# Substitutions in a minibinder against myosin light chain alkali

The target was myosin light chain alkali.

Target sequence: MADLSARDIERANFVFSIYDFEGNGTVDAVNLGDMLRALNLNPTLATVEKLGGTKKKNEKKLKVDEFLPIFSQVKKEKEQGTFEDFLECLKLYDKEENGKMMAAELSHTLLSLGERLSDAETEEVLKDCMDQEDDDGFIPYEPFLKKMMA

Starting binder sequence: PEFNLDVETEEEIRELMRDIIDYNAILDRAIERFKKSGNSGVARLEALREKYKEQLAELMSRYLRLN

A model of the two together, with the target as the first chain:
């Protein structure tokens, strides 16, 4: 099971309790997609079915220890897709193709993409950017982005 | 979850309010889906959401008195 924060686990347990209609520690797998969406994830229907979601009620029940790994997997897939999107955007500013860009350009690019990052994620990136800048004002953006999005 | 409103400092009040807001956002998304599917459990979720709103109002009142 991938690392979930204590906060992630608390939120997942809360959603699980909402859908545990029988009060018996299980949820119907037909609700898997909606449970993930309550946790602010947007898996495709194909992903939900791949991970154990069903189309009909009473075909499969899930326990919390089965739900948590599914939540972790979908969360990781969302984070990976977002990372790749940002990396491709940053590469457009790397005209020398050396893995570095001006820190000012990194800051500007992140502000332009603010809708895709939370305010907290944006502030963390800007803070780390100031710490890693070299004498010429350049920063290696890929390692920085990996750290920010860990 | 049941929240313990016995908090004293401005920082503790802000942290608790943020936590309750996050759980209300979860409830809002779940309520939307319950209504769409016609799930009878919507009333219980709406009642819980109202309880959290009352707790937020109490915390907001305390926060304003400290400032």
């Amino acid at each position: 099971m991938a690392d979930l924060s204590a906060r992630d686990i608390e939120r997942a347990n809360f959603v699980f309790s909402i859908y545990d209609f029988e009060g018996n520690g299980t949820v119907d797998a037909v609700n898997l997609g909606d449970m993930l969406r309550a946790l602010n994830l947007n898996p495709t229907l194909a992903t939900v079915e791949k991970l154990g979601g069903t189309k009909k009620k009473n075909e499969k029940k899930l326990k919390v220890d089965e739900f948590l790994p599914i939540f972790s997997q979908v969360k990781k897939e969302k984070e990976q897709g977002t990372f790749e999107d940002f990396l491709e955007c940053l590469k457009l500013y790397d005209k020398e193709e050396n893995g570095k860009m001006m820190a000012a350009e990194l800051s500007h690019t992140l502000l332009s993409l603010g809708e895709r990052l939370s305010d907290a994620e944006t502030e963390e990136v800007l803070k780390d950017c100031m710490d890693q800048e070299d004498d010429d004002g350049f920063i290696p953006y890929e390692p920085f982005l990996k750290k920010m999005m860990a | 979850p049941e929240f313990n409103l016995d908090v004293e400092t401005e920082e503790e009040i802000r942290e608790l309010m943020r936590d309750i807001i996050d759980y209300n956002a979860i409830l809002d998304r779940a309520i939307e889906r319950f209504k769409k599917s016609g799930n009878s459990g919507v009333a219980r979720l709406e009642a819980l959401r109202e309880k959290y709103k009352e707790q937020l109002a109490e915390l907001m009142s305390r926060y304003l008195r400290l400032n």

All structures and binding outcomes described here were predicted by computation, and none was measured.

## 1. L45->G

The binder received L45->G, and the predicted result was a decline in binding. L45, on the binder's second helix, had rested against target I18, and the variant could not be placed reliably on the target. Glycine probably gave up that hydrophobic contact and may also have loosened the helix. The starting sequence remained the working design.

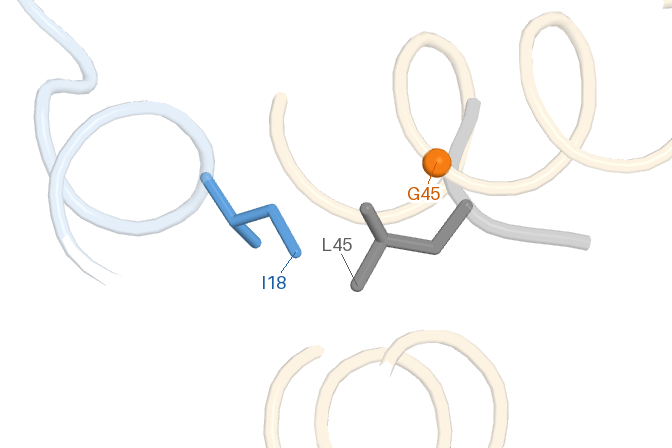
Binder L45->G beside target I18, with the old side chain in gray, the new residue in orange and the target in blue. In every panel, a dashed line is a polar contact in that particular model; the text follows the consensus of the predictions, so the two can differ.

## 2. L45->K

Under L45->K, the modelled interface became weaker, and the substitution was dropped. The packing against target I18 again gave way to an uncertain binding position. Lysine suits a helix but ends in a charge, so the glycine and lysine results together suggested a need for a nonpolar side chain here.

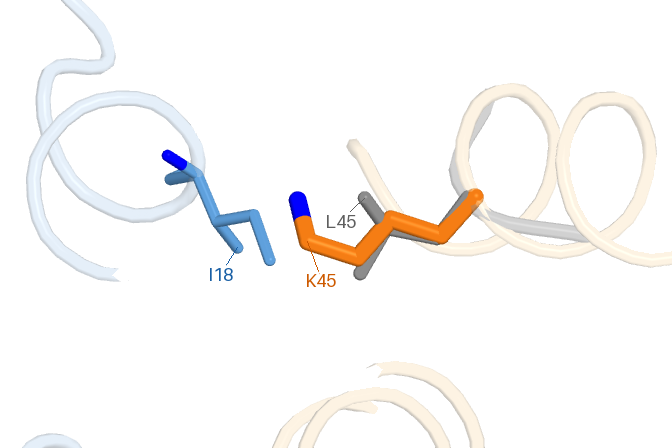
Binder L45->K near target I18, with the variant laid onto the earlier design's pose.

## 3. D22->E + R44->Y

Relative to the working design, D22->E + R44->Y was predicted to be highly beneficial for binding. On the first helix, binder E22 kept the salt bridges that D22 had made with target R7 and R11. Position 44, on the second helix, had no stable target contact before or after. The binder shifted, bringing its R18 near the similarly charged target R7.

Glutamate's longer reach may have allowed a better fit, but neither substitution could be credited alone. This variant became the working design.

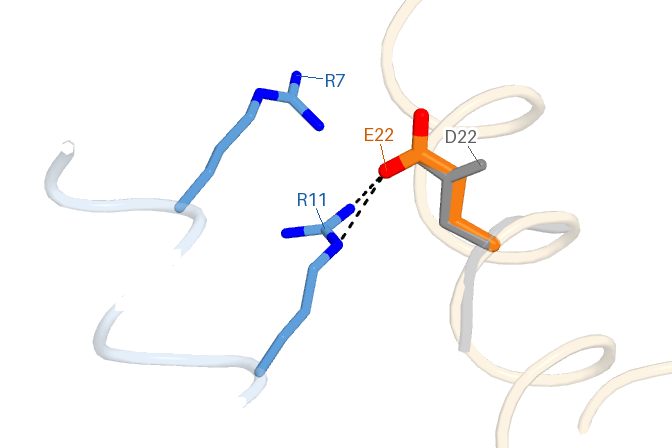
Binder D22->E with target R7 and R11, with the old binder laid onto the new pose.

## 4. N39->S

In the N39->S variant, predicted recognition of the target was poorer. N39, in the loop between the binder's helices, had grazed target F21, whereas serine made no lasting contact. So marginal a contact did not clearly explain the decline. N39 was retained.

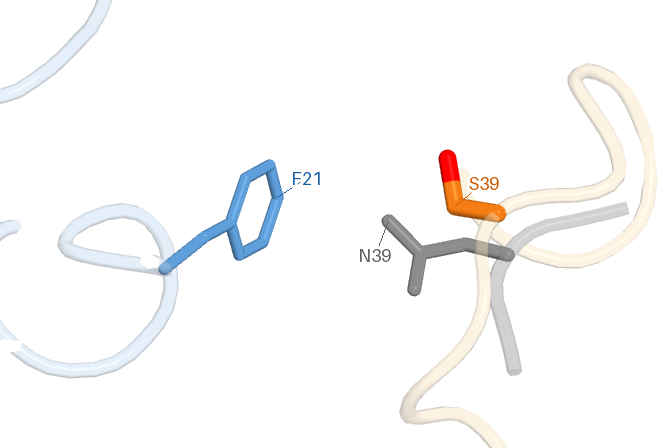
Binder N39->S beside target F21.

## 5. N39->S + K51->E

The pair N39->S + K51->E was introduced, and computed binding declined. The light touch on target F21 was lost again and the binder moved, while its position 51, on the second helix, engaged the target with neither side chain. The charge reversal did not rescue the loop substitution, and neither was kept.

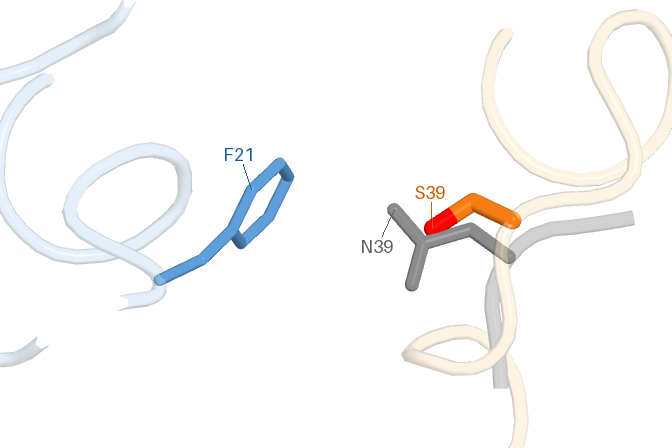
The N39->S substitution of this binder pair, shown with target F21.

## 6. D28->E + M60->F

With D28->E + M60->F, the interface was predicted to weaken. Binder D28, on the first helix, had brushed target L113, and M60, on the second, had lain against target E121 and V125. Neither replacement held a contact in the shifted complex. A rigid ring may have fitted less readily than flexible methionine, but the two effects could not be separated. The pair was discarded.

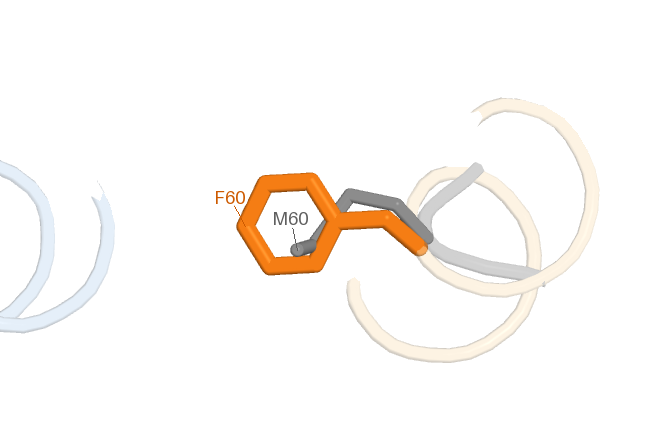
Binder M60->F, with the old binder laid onto the new pose and no target residue close enough to draw.

## 7. D28->Q

D28->Q was expected to be strongly detrimental to binding compared with the working design, and was not adopted. Aspartate had made only glancing contact with target L113, yet the variant had no dependable placement. That contact did not account for so large an effect, although the loss of negative charge may have contributed.

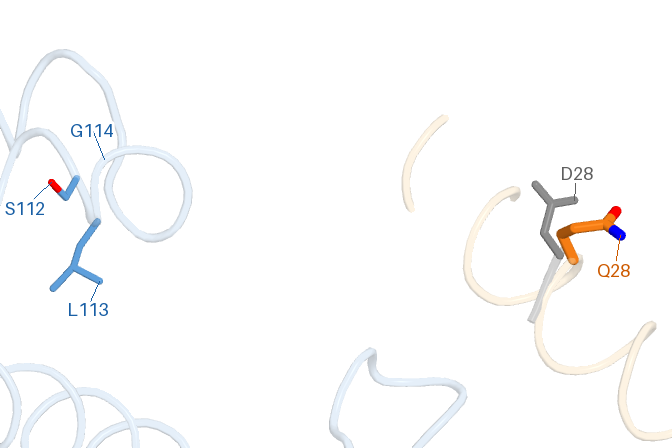
Binder D28->Q with target S112, L113 and G114.

## 8. E22->D + D28->M

The E22->D + D28->M variant showed poorer modelled recognition of the target. Binder D22 lay against target R11 and kept that salt bridge but lost the one to R7, while M28 gave up the slight contact with target L113. The binder shifted, and its I26 met target V15. The result was compatible with a preference for glutamate at 22, but every variant altering D28 had also declined, leaving the cause unresolved. E22 and D28 stayed.

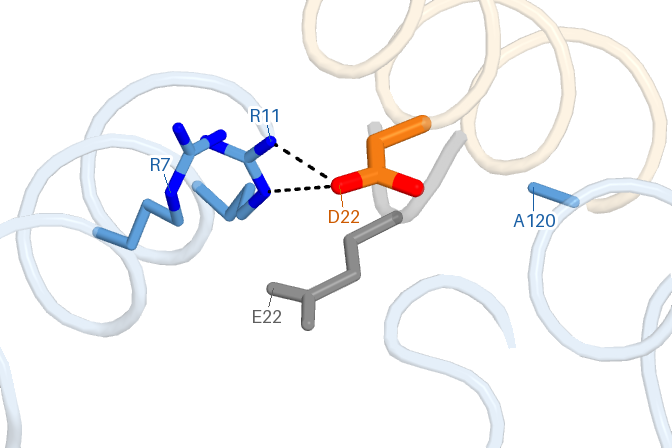
Binder E22->D with target R7, R11 and A120.

## 9. Y23->S + L27->V

The first helix received Y23->S + L27->V, and the outcome was a steep fall in predicted binding. Binder Y23 had leaned on target R11 and F14, and L27 on F14. Both replacements still reached F14 in an altered pose, but S23 lost R11. The smaller side chains probably buried less of the aromatic ring, and neither favors a helix. The working design was unchanged.

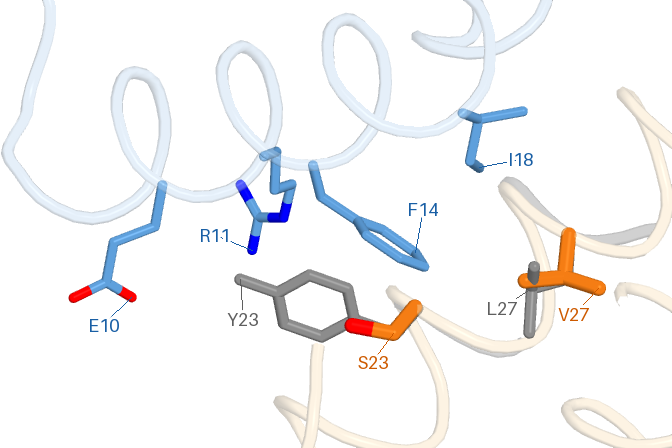
Binder Y23->S + L27->V with target E10, R11, F14 and I18.

## 10. R33->W

Under R33->W, the computed interface became much weaker. Binder R33, on the first helix, had sat against target D34 and formed a salt bridge with it, despite the nearby positive charge of target R37. The variant had no well-defined binding position. Tryptophan could not supply the ion pair, and its bulk probably suited this charged patch poorly. R33 was kept.

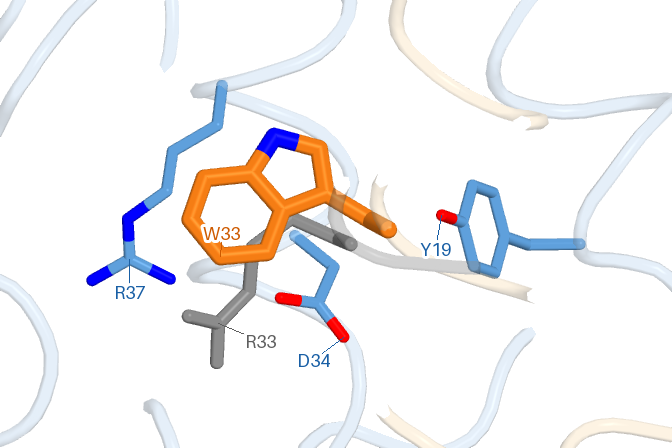
Binder R33->W with target Y19, D34 and R37.

## 11. E15->L

Against the working design, E15->L was predicted to be roughly neutral for binding. Binder E15, on the first helix, had formed a salt bridge with target R7, whereas leucine made no persistent contact and the pose changed. That bridge therefore appeared dispensable, as ion pairs exposed to water often are. The substitution was not carried forward.

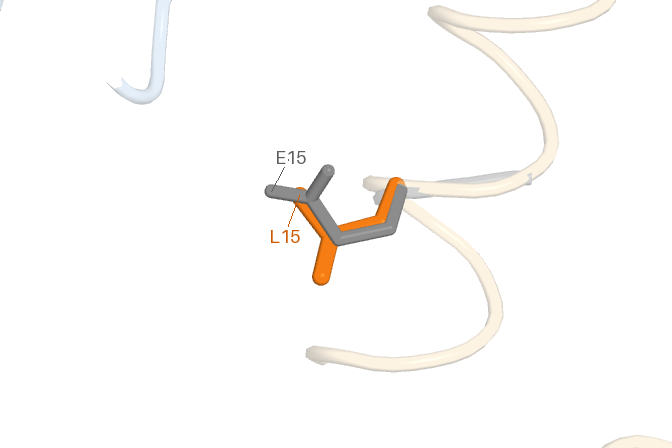
Binder E15->L, with the old binder laid onto the new pose and no target residue near enough to show.

## 12. R29->Q

In the R29->Q variant, predicted recognition was far poorer. Binder R29, on the first helix, had hydrogen-bonded to the backbone of target R37 and A38 and nestled against A38 and N40. With glutamine, no reliable complex emerged. Arginine's length and positive charge probably suited the backbone carbonyls exposed at the end of this target helix, and it was retained.

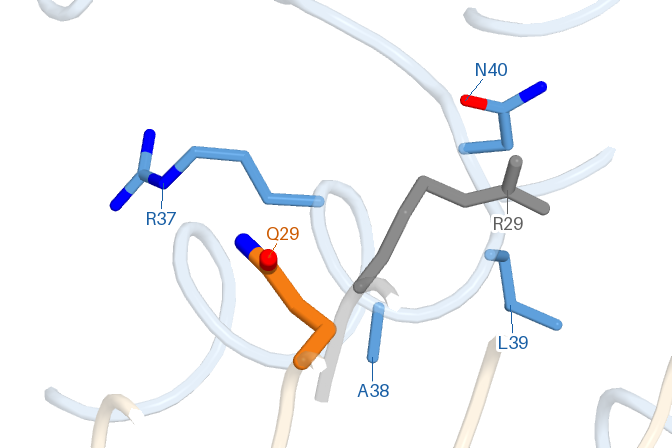
Binder R29->Q with target R37, A38, L39 and N40.

## 13. L48->P

L48->P was made in the second helix, and modelled binding declined. Leucine had pressed against target F14, a contact proline did not maintain. As the binder moved, its I26 reached target V15 and its R14 approached the similarly charged target K127. Proline probably disturbed the helix as well as removing hydrophobic cover from F14. The variant was set aside.

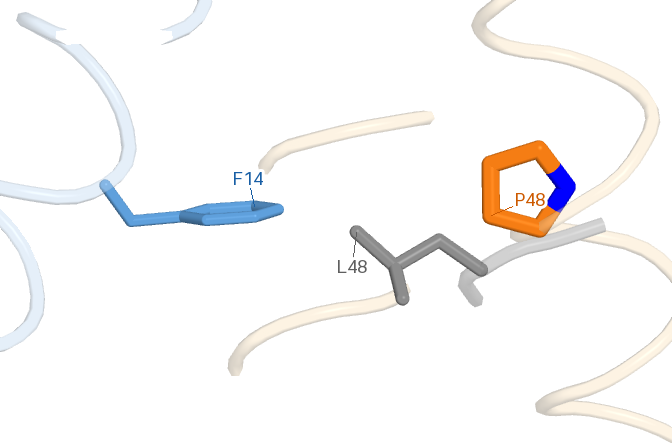
Binder L48->P beside target F14.

## 14. L27->W + N39->Y

With L27->W + N39->Y, the predicted interface became far weaker. Binder L27 had packed against target F14 and N39 had skimmed target F21, but the variant could not be positioned with confidence. Either larger ring might have crowded its aromatic neighbor, though the responsible substitution was not isolated. Neither was kept.

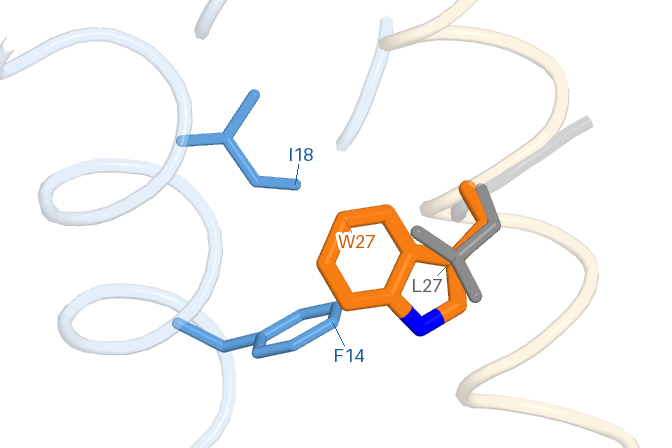
Binder L27->W with target F14 and I18, with the variant laid onto the earlier design's pose.

## 15. R29->E

R29->E was computed to be severely detrimental to binding relative to the working design. Glutamate lay against target R37 and A38 but lost arginine's backbone hydrogen bonds and its contact with target N40. The binder shifted, bringing its I26 onto target V15. A carboxylate cannot donate hydrogen bonds to carbonyls, so this result, like that for glutamine, pointed to a need for a long, positively charged donor. R29 stayed.

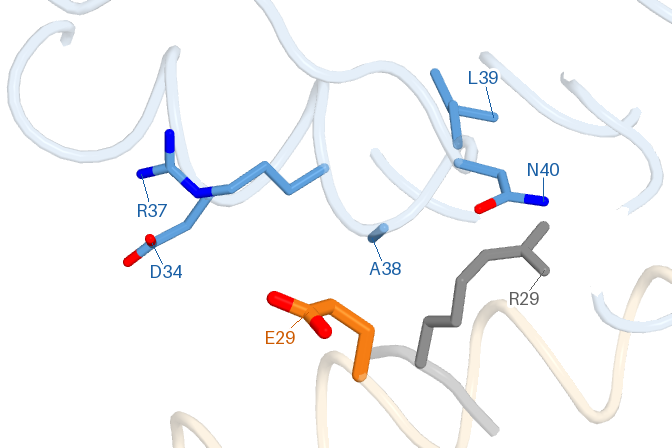
Binder R29->E with target D34, R37, A38, L39 and N40.

## 16. R18->E

In the R18->E variant, predicted recognition of the target was better. Binder R18, on the first helix, had sat close to target R7, whereas glutamate made no stable contact. In the adjusted pose, binder D19 and E22 lost their salt bridges to target R7, and binder R33 was no longer close to target R37. Relief of repulsion between positive charges was a plausible reason for the gain. The substitution joined the working design.

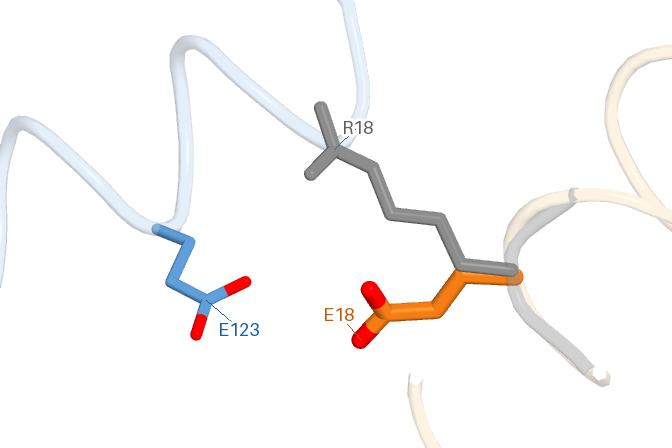
Binder R18->E with target E123, with the old binder laid onto the new pose.

## Final design

The best design carried R18->E + D22->E + R44->Y. Its interface was modelled with confidence, and its predicted binding was far better than that of the starting binder.

Final binder sequence: PEFNLDVETEEEIRELMEDIIEYNAILDRAIERFKKSGNSGVAYLEALREKYKEQLAELMSRYLRLN

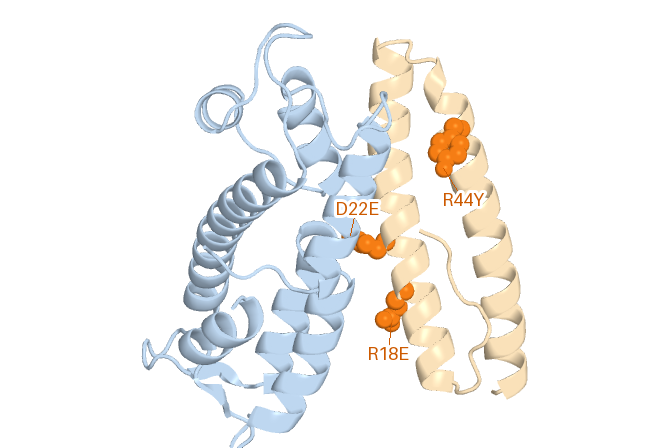
The whole final complex, with the target in pale blue, the binder in pale orange and the side chains from R18->E + D22->E + R44->Y as orange spheres.

## What the predictions favored

The predictions favored a hydrophobic binder face over target F14 and I18. Binder P1, Y23, I26, L27 and L48 surrounded F14, L45 met I18, and F34 covered target I18, Y19 and F21. The best arrangement tested had tyrosine at 23 and leucines at 27, 45 and 48. P1, I26 and F34 were never varied, so their roles rested on modelled contacts alone.

Polar contacts flanked this face. On one side, the predictions favored binder arginines at 29, for the backbone of target R37 and A38, and at 33, for target D34. On the other, acidic binder D19 formed a salt bridge with target R11 while E22 lay against it. Glutamate was preferred to arginine at binder position 18, and avoiding positive charge near target R7 seemed to matter more than bridging to it.

The changes to avoid were replacing R29 or R33 and putting glycine, proline or a charge into the hydrophobic face. Paired substitutions that shrank or enlarged its side chains also fared badly. The predictions further favored keeping binder D28 and N39, for reasons their contacts did not reveal.